# Antibody Fv design against a Nostocales TPR repeat-containing protein

The starting design, an antibody Fv, had no reliable modelled position on its target, a largely helical TPR repeat-containing protein from Nostocales. All structures and binding outcomes here were computed predictions, and none was measured experimentally.

Target sequence: MEIKERIGNIEGKAVTLHCLGILYANKGEIDQAIALYNQSLELNERIGNVQTKAATLHQLGILYANKGEIDQAIALYN

Starting design: VH: QVQLVQSGAEVKKPGASVKVSCKASGYSFTSGSINWVRQAPGQGLEWMGWITPTVGNTNYAQKVQGRVTMTADTSTSTAYMDLRSLRSDDTAVYYCARLDLRDYQRGMDVWGQGTTVTVSS VL: DIVMTQTPLSLSVTPGQPASISCKSSQSLVRSNGNTSLYWYLQKPGQPPQLLIYKVSNRFSGVPDRFSGSGSGTDFTLKISRVEAEDVGIYYCMQSFNLEDTFGQGTKVEIK

Computed backbone of the complex, before any changes:
Amino acid sequence: MEIKERIGNIEGKAVTLHCLGILYANKGEIDQAIALYNQSLELNERIGNVQTKAATLHQLGILYANKGEIDQAIALYN
Amino acid sequence: QVQLVQSGAEVKKPGASVKVSCKASGYSFTSGSINWVRQAPGQGLEWMGWITPTVGNTNYAQKVQGRVTMTADTSTSTAYMDLRSLRSDDTAVYYCARLDLRDYQRGMDVWGQGTTVTVSS
Amino acid sequence: DIVMTQTPLSLSVTPGQPASISCKSSQSLVRSNGNTSLYWYLQKPGQPPQLLIYKVSNRFSGVPDRFSGSGSGTDFTLKISRVEAEDVGIYYCMQSFNLEDTFGQGTKVEIK
């Protein structure tokens, strides 16, 4: 499998994980949403996709703030 | 306590397939990914791929792409690695290892005991 | 793919003496957020690997403070300040920067 095709597949998986994170968060499944967002973030880091990471970091910040983990949320926004 | 317990040793002939299981306990199975790492006799560690049990997403090492399938059954908290078209150089100990996705930068923090797969004529 | 090169491949140490293992990556492991995807694992005889160090210098839970990691960019070092009999085994560095995790060749540490 060529590297370009492999990167495209990972990008698609990262988008899917982000979108599922939103759905799980809306269901109140906060720990699961965090796991899905973190995997989306990791995949984007591995392929160097900086712009998509910002949306995921924003969602993670919201979830940590809602859990009362304010220091973690602030760290993600910086 | 977090634990990964793997299936027993396998002896196979070239061209056959092997399916190794990895049963997780002591944590929420969907909060972590399962990595597979193998070690040929007297050799170093070789990463084969990972699976995220929640959605079944996988990423395979290029060397085994096309011959490996990793799956997970969330109802039994069990991950599987299926390696097809076995060759003698697939003889190795196969490990599963957890990465906690809630702290993914920590690495593979829990390892199974290993499963010896021997491929011989 | 990122190649991880360890030196030495074998190390024989007098008990109580220090040991140092080098790991070099074929490219920088530093992410845009400043984190460095470099890990150290120990495989003791007859055991699965175990995590020692993550993100260059962070000791995993239960790892004695005689183990320390350092380095930057492409050059990394694992140090054992006073080698003990229980430290015998093969030490591997690993990167998780790109699409494939890769291990160094391993450094076997033995007691003289």
């Amino acid at each position: 499998m060529e590297i370009k095709e492999r990167i495209g597949n990972i990008e698609g998986k990262a988008v899917t994980l982000h979108c599922l994170g939103i759905l799980y968060a809306n269901k109140g499944e906060i720990d699961q949403a965090i796991a899905l967002y973190n995997q989306s973030l990791e995949l984007n880091e591995r392929i160097g996709n900086v712009q998509t990471k910002a949306a995921t970091l924003h969602q993670l910040g919201i979830l940590y703030a809602n859990k009362g983990e304010i220091d973690q949320a602030i760290a993600l926004y910086n | 306590q977090v634990q990964l317990v793997q299936s027993g040793a396998e002896v196979k002939k070239p061209g056959a397939s092997v399916k190794v299981s990895c049963k997780a306990s002591g944590y929420s199975f969907t909060s972590g990914s399962i990595n597979w790492v193998r070690q040929a006799p007297g050799q170093g560690l070789e990463w084969m791929g990972w699976i995220t049990p929640t959605v079944g997403n996988t990423n395979y090492a290029q060397k085994v792409q096309g011959r490996v399938t990793m799956t997970a059954d969330t109802s039994t908290s069990t991950a599987y690695m299926d390696l097809r078209s076995l060759r003698s150089d697939d003889t190795a100990v196969y490990y599963c290892a957890r990465l906690d996705l809630r702290d993914y930068q920590r690495g593979m923090d829990v390892w199974g005991q290993g499963t010896t797969v021997t491929v011989s004529s | 793919d990122i190649v991880m090169t360890q030196t030495p491949l074998s190390l024989s140490v007098t008990p109580g003496q220090p040991a140092s293992i080098s790991c070099k990556s074929s490219q920088s492991l530093v992410r845009s957020n400043g984190n460095t995807s470099l890990y150290w694992y120990l495989q003791k005889p007859g055991q699965p690997p175990q995590l020692l160090i993550y993100k260059v210098s962070n000791r995993f839970s239960g790892v004695p403070d005689r183990f320390s990691g350092s380095g930057s960019g492409t050059d990394f070092t694992l140090k054992i300040s006073r080698v003990e009999a229980e430290d015998v085994g093969i030490y591997y560095c690993m990167q998780s920067f790109n699409l494939e995790d890769t291990f160094g060749q391993g450094t076997k540490v033995e007691i003289k």

H: and L: mark heavy- and light-chain residues, and unprefixed residues belong to the target. Numbering is sequential along each chain rather than by an antibody scheme. Each mutant was made from, and compared with, the best design so far, called the parent sequence.

## Mutant 1

L:p.Asn33Arg/L:p.Glu100Tyr weakened predicted binding. The changes added a positive charge to CDR-L1 and removed a negative one from CDR-L3. Neither design could be placed reliably, so no contacts explained the result.

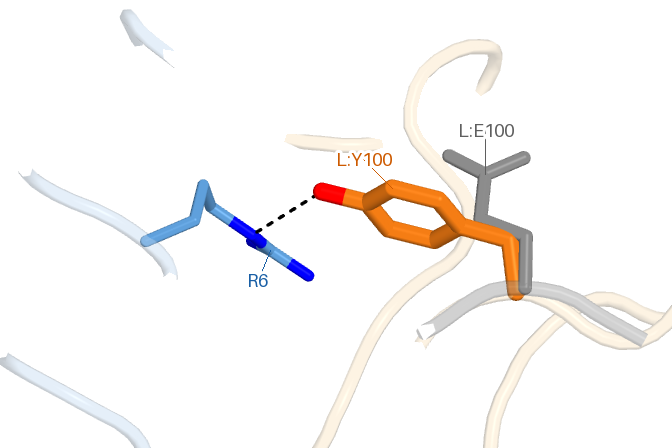
L:p.Glu100Tyr beside Arg6, with the old side chain gray, the new one orange and the target residue blue. Throughout, dashed lines are the polar contacts of just the one model drawn; a bond that most other predictions lack is treated as absent in the text.

## Mutant 2

With H:p.Asp103Ile, predicted binding was stronger, and this mutant became the parent sequence. The Fv now had a defined position, although the CDR-H3 isoleucine only grazed Asn38. Removing a negative charge near a helix bearing Asp31, Glu42 and Glu45 may have mattered more than that contact.

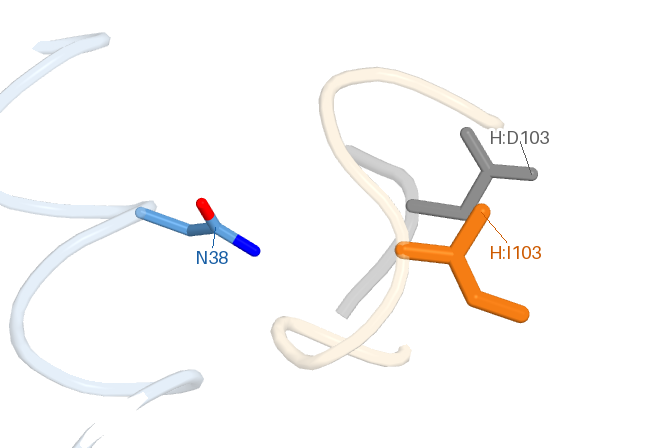
H:p.Asp103Ile beside Asn38.

## Mutant 3

H:p.Thr54Ile/L:p.Asn98Gly strengthened predicted binding and was carried forward. In CDR-H2, threonine had rested against Leu36, while the larger, nonpolar isoleucine also reached Tyr24 and Gln32. L:Gly98 preserved a backbone hydrogen bond to Arg46, which required no side chain. Elsewhere, H:Ser28 gained a hydrogen bond to Gln32, and contacts around Arg6 rearranged. Broader packing plausibly helped, but neither change was tested alone.

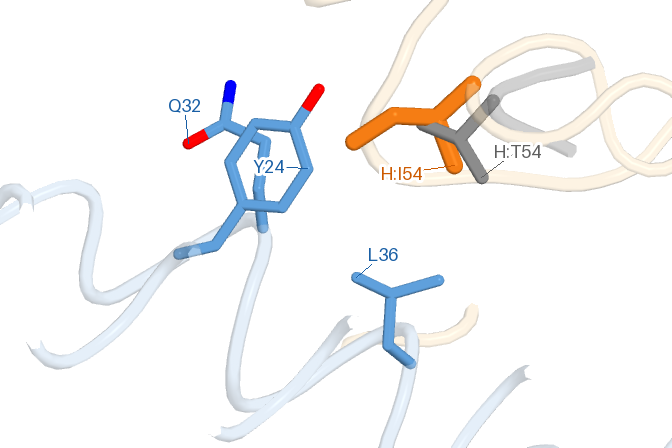
H:p.Thr54Ile with Tyr24, Gln32 and Leu36.

## Mutant 4

Predicted binding was essentially unchanged by H:p.Asn57Glu/L:p.Gly98Asp, so the parent sequence stayed. H:Asn57 had skimmed Lys13, Thr16 and Leu17, whereas glutamate formed a salt bridge with the lysine and packed against the other two. L:Asp98 kept the backbone bond to Arg46, but L:Leu99 lost contact with Ile10. The added salt bridge came with no net gain.

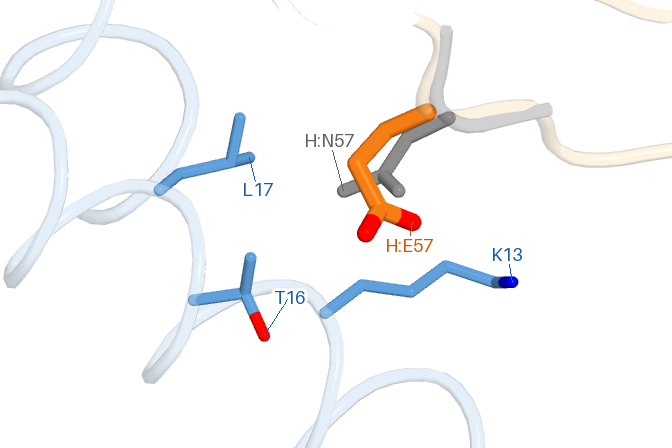
H:p.Asn57Glu with Lys13, Thr16 and Leu17.

## Mutant 5

H:p.Gln105Arg gave stronger predicted binding and joined the parent sequence. This CDR-H3 glutamine had hydrogen-bonded to Glu45. Arginine made a salt bridge there and also lay against Glu42. Matching the acidic patch apparently outweighed the proximity of the positively charged Arg46.

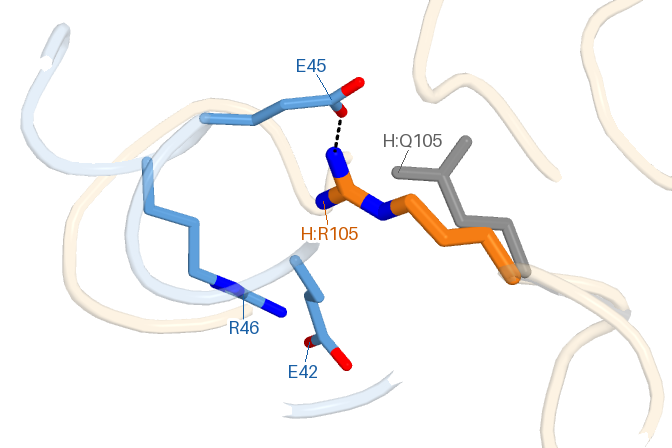
H:p.Gln105Arg with Glu42, Glu45 and Arg46.

## Mutant 6

After H:p.Thr52Ser/H:p.Ile54Thr, predicted binding was much weaker. Serine, a methyl group smaller than threonine, kept the hydrogen bond to Gln39 but lost the packing. H:Thr54 still met Tyr24 and Leu36 but no longer Gln32, which also lost its bond to H:Ser28. Trimming both side chains probably loosened the fit of CDR-H2.

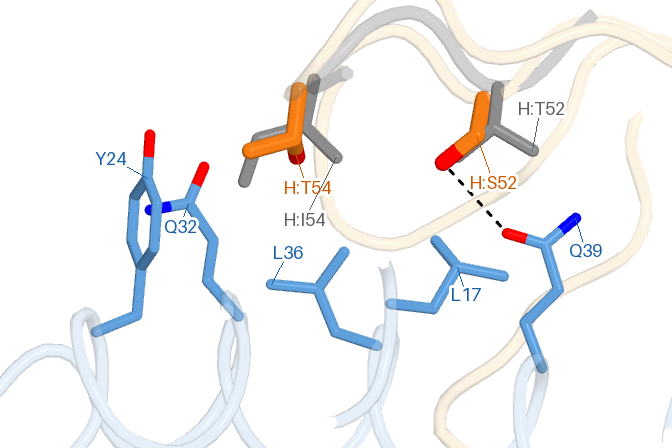
H:p.Thr52Ser/H:p.Ile54Thr with Leu17, Tyr24, Gln32, Leu36 and Gln39.

## Mutant 7

H:p.Leu101Met/H:p.Tyr104His greatly weakened predicted binding, leaving the Fv's position uncertain. H:Leu101 had nestled against Ala35 and Gln39, while H:Tyr104 had covered Asn38, Leu41, Glu42 and Glu45 and hydrogen-bonded to the last. Flexible methionine, the smaller histidine ring, or both may have spoiled the fit along this helix.

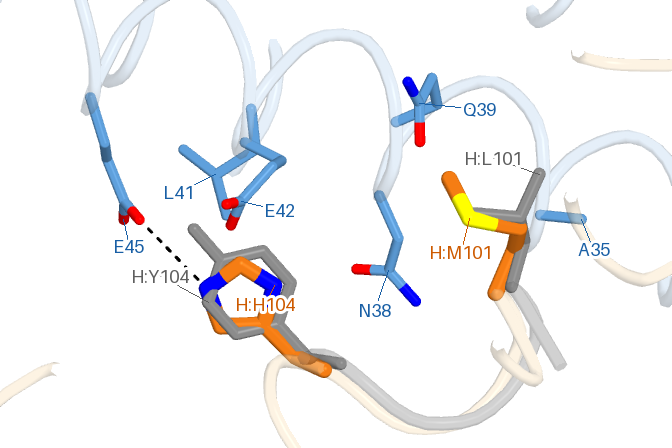
H:p.Leu101Met/H:p.Tyr104His with Ala35, Asn38, Gln39, Leu41, Glu42 and Glu45.

## Mutant 8

The single change H:p.Arg102Tyr made predicted binding far weaker. Arginine had packed against Asp31 and formed a salt bridge with it, while its backbone bonded to Asn38. With tyrosine, no dependable arrangement emerged, suggesting that a rigid, neutral ring could not replace the long, charged side chain.

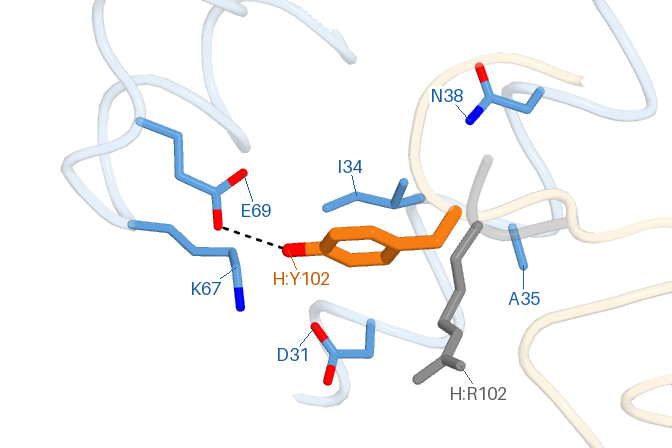
H:p.Arg102Tyr with target residues including Asp31, Ile34, Ala35 and Asn38.

## Mutant 9

Predicted binding was much weaker with H:p.Ile103His/L:p.Ser96Tyr. Histidine, like isoleucine, only brushed Asn38. In CDR-L3, serine had scarcely reached Arg46, whereas tyrosine pressed against both Glu42 and Arg46. These contacts did not explain the loss, and neither change could be singled out.

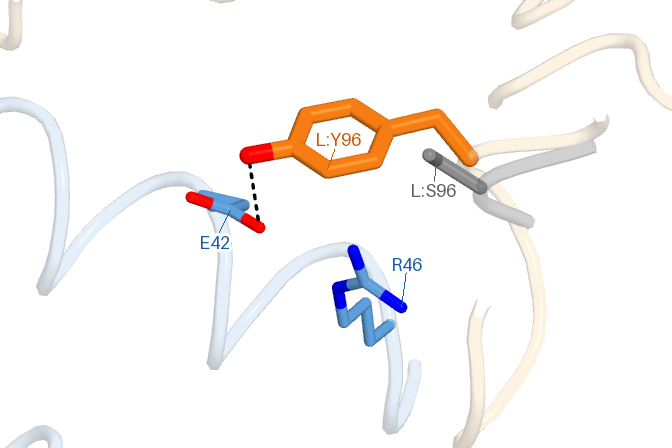
L:p.Ser96Tyr with Glu42 and Arg46.

## Mutant 10

H:p.Arg102Val sharply weakened predicted binding. Valine touched Asp31 and Ile34 but could not form arginine's salt bridge, and the backbone hydrogen bond moved from Asn38 to Tyr64. H:Arg105 also stopped packing against Glu42, so the short, branched residue may have disturbed the wider loop.

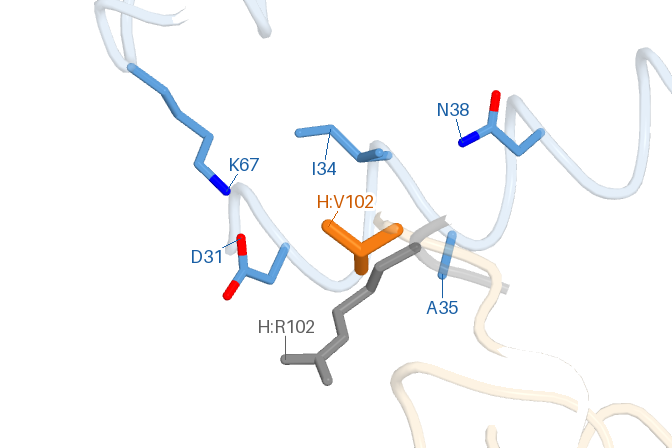
H:p.Arg102Val with Asp31, Ile34, Ala35, Asn38 and Lys67.

## Mutant 11

H:p.Asn57Leu/H:p.Arg102Lys led to weaker predicted binding. Leucine made fuller contact with Lys13 and Leu17 than asparagine had. H:Lys102 kept the Asp31 packing and the backbone bond to Asn38 but, despite its charge, lost the salt bridge. Together with the tyrosine and valine results, this suggested a preference for arginine's shape, although the accompanying change left room for doubt.

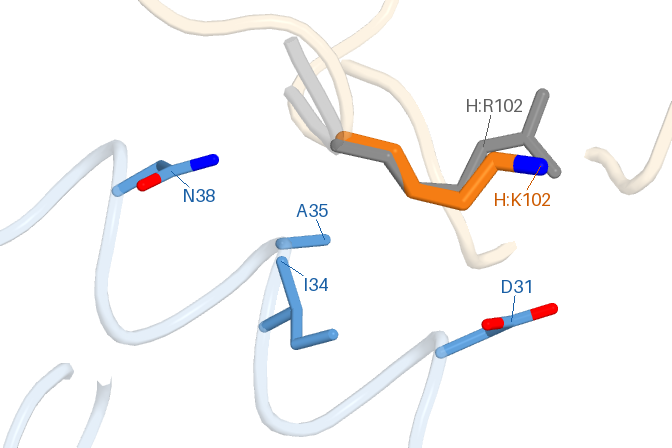
H:p.Arg102Lys with Asp31, Ile34, Ala35 and Asn38.

## Mutant 12

With H:p.Leu101Ala, predicted binding was weaker. Alanine retained leucine's partners, Ala35, Asn38 and Gln39. Among other shifts, however, H:Trp50 left Gln39 and H:Arg102 lost its salt bridge. Leucine's bulk probably filled the space better and supported its neighbours.

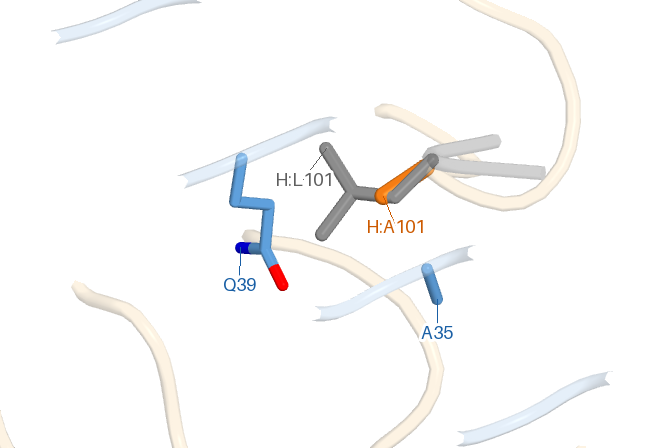
H:p.Leu101Ala with Ala35 and Gln39.

## Mutant 13

H:p.Leu101Ile/L:p.Asn33His/L:p.Asn35Tyr/L:p.Leu99Ala produced far weaker predicted binding and no trustworthy placement. In the parent sequence, H:Leu101 had sat against Ala35 and Gln39, L:Asn35 had hydrogen-bonded to Glu45 with L:Asn33 nearby, and L:Leu99 had covered Arg6, Ile7 and Ile10. Altered branching, bulkier CDR-L1 residues or reduced nonpolar surface could each have contributed.

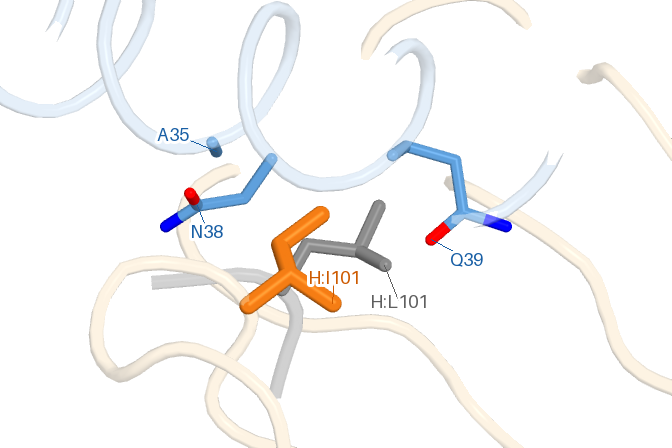
H:p.Leu101Ile with Ala35, Asn38 and Gln39.

## Mutant 14

H:p.Ser28Thr/H:p.Ser31Leu/H:p.Leu99Lys/L:p.Ser37Asn produced stronger predicted binding and became the parent sequence. In CDR-H1, H:Leu31 packed against Asp31 and Gln32, where serine had merely grazed Ala35. Two positions without steady contacts now engaged the acidic patch: H:Lys99 formed a salt bridge with Glu42, despite nearby Arg46, and L:Asn37 hydrogen-bonded to Glu45. H:Arg105 also gained a bridge to Glu42.

H:Thr28 lost serine's bond to Gln32, but the H:Thr30 backbone gained one. H:Ile54 left Leu36, and H:Arg102 lost its Asp31 salt bridge, which was evidently dispensable in this setting. Better charge pairing and new packing may have compensated, though no single change could be credited.

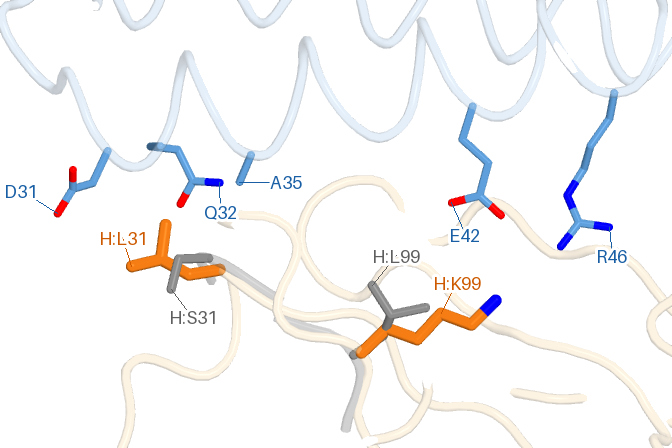
H:p.Ser31Leu/H:p.Leu99Lys with Asp31, Gln32, Ala35, Glu42 and Arg46.

## Mutant 15

Predicted binding became much weaker with H:p.Ile54His/H:p.Asn57Glu/H:p.Tyr104Lys/L:p.Asn33Glu. H:Lys104 lacked tyrosine's Glu42 packing and Glu45 hydrogen bond, and H:Arg105 also let go of Glu42. L:Glu33 put a negative charge beside Glu45, where asparagine had made a hydrogen bond. These disruptions seemingly outweighed a new H:His54 hydrogen bond to Tyr24 and salt bridges from H:Glu57 to Lys13 and L:Glu33 to Lys53.

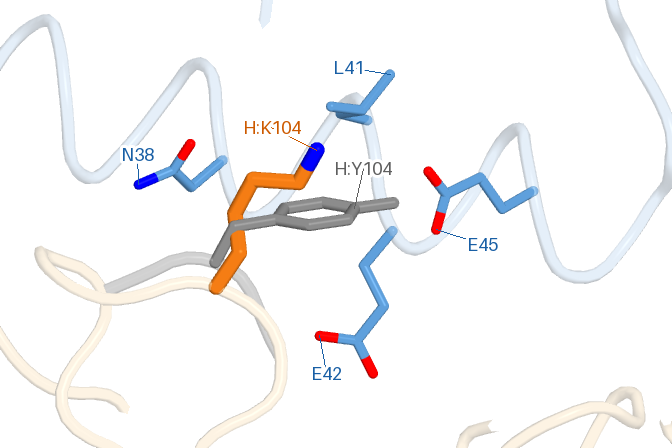
H:p.Tyr104Lys with Asn38, Leu41, Glu42 and Glu45.

## Mutant 16

H:p.Asn57Ile left predicted binding about level and was not kept. Isoleucine extended the packing from Lys13 to Thr16 and Leu17, and H:Trp50 regained Gln39. As in mutant 4, more contact at this position brought no evident benefit.

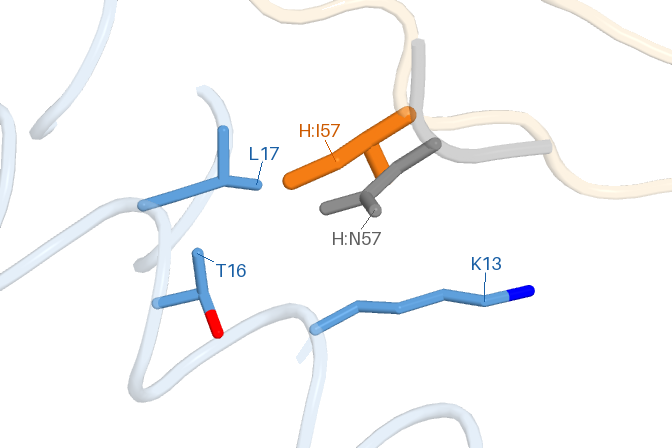
H:p.Asn57Ile with Lys13, Thr16 and Leu17.

## Mutant 17

H:p.Arg105Tyr weakened predicted binding. Tyrosine still lay against Glu42, but the salt bridges to Glu42 and Glu45 disappeared, as did hydrogen bonds from L:Arg31 to the Arg46 backbone and from L:Asn37 to Glu45. Arginine had now outperformed both glutamine and tyrosine, pointing to a role for positive charge.

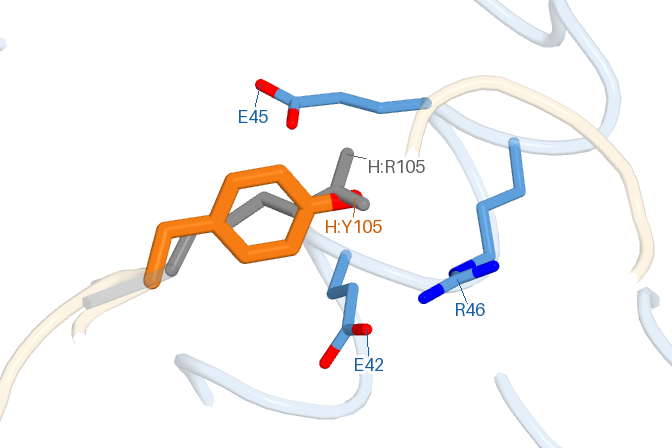
H:p.Arg105Tyr with Glu42, Glu45 and Arg46.

## Mutant 18

With H:p.Thr30His/L:p.Asp101Tyr, predicted binding was far weaker, and the Fv could not be positioned reliably. H:Thr30 had hydrogen-bonded to Gln32 through both backbone and side chain, and L:Asp101 had formed a salt bridge with Arg46. Replacing either compact polar group with a ring may have removed an anchor.

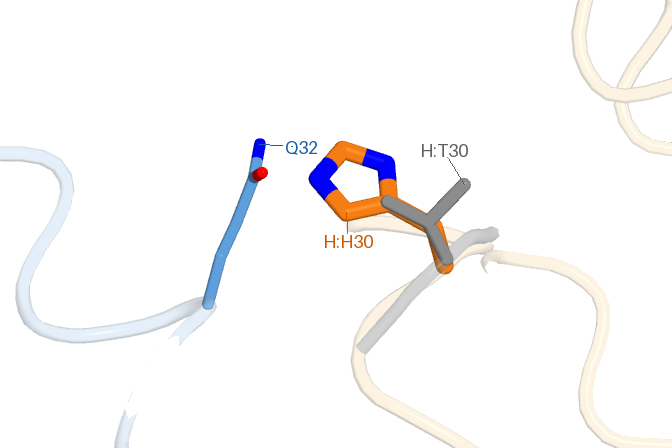
H:p.Thr30His beside Gln32.

## The resulting design

Mutant 14 was the best overall, with far stronger predicted binding than the starting design and an interface modelled with moderate confidence. It carried H:p.Ser28Thr/H:p.Ser31Leu/H:p.Thr54Ile/H:p.Leu99Lys/H:p.Asp103Ile/H:p.Gln105Arg and L:p.Ser37Asn/L:p.Asn98Gly.

Final design: VH: QVQLVQSGAEVKKPGASVKVSCKASGYTFTLGSINWVRQAPGQGLEWMGWITPIVGNTNYAQKVQGRVTMTADTSTSTAYMDLRSLRSDDTAVYYCARKDLRIYRRGMDVWGQGTTVTVSS VL: DIVMTQTPLSLSVTPGQPASISCKSSQSLVRSNGNTNLYWYLQKPGQPPQLLIYKVSNRFSGVPDRFSGSGSGTDFTLKISRVEAEDVGIYYCMQSFGLEDTFGQGTKVEIK

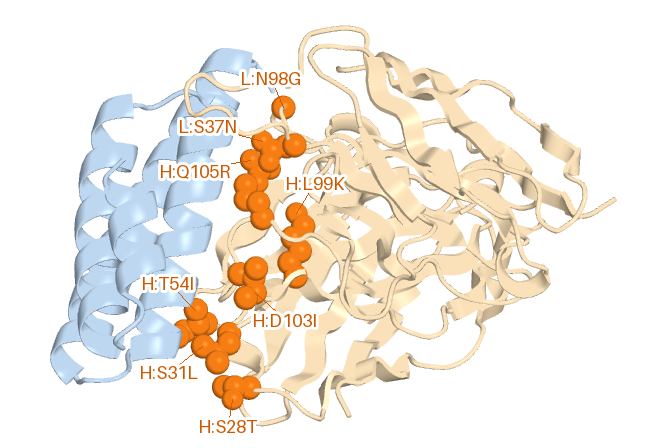
The whole final complex, with the target pale blue, the binder pale orange and side chains that differ from the start as orange spheres.

## What this target wants

The predictions favored CDR-H3 lying along the helix from Asp31 to Arg46, with nonpolar bulk at H:101, arginine at H:102, isoleucine over aspartate at H:103 and, less certainly, tyrosine at H:104. Glu42 and Glu45 were best met by positive charge and hydrogen-bond donors, most clearly H:Arg105, accompanied by H:Lys99 and asparagines at L:33, L:35 and L:37. L:Asp101 supplied the opposite charge for Arg46.

Around this core, the favored design paired nonpolar packing from H:Leu31, H:Ile54 and L:Leu99 with hydrogen-bonding threonines at H:30 and H:52, although these positions were only changed in combinations. The predictions argued against replacing H:Arg102, shrinking H:Leu101, removing the charge at H:105 and, tentatively, placing an acid beside Glu45. They showed no reward for extra contacts from H:57.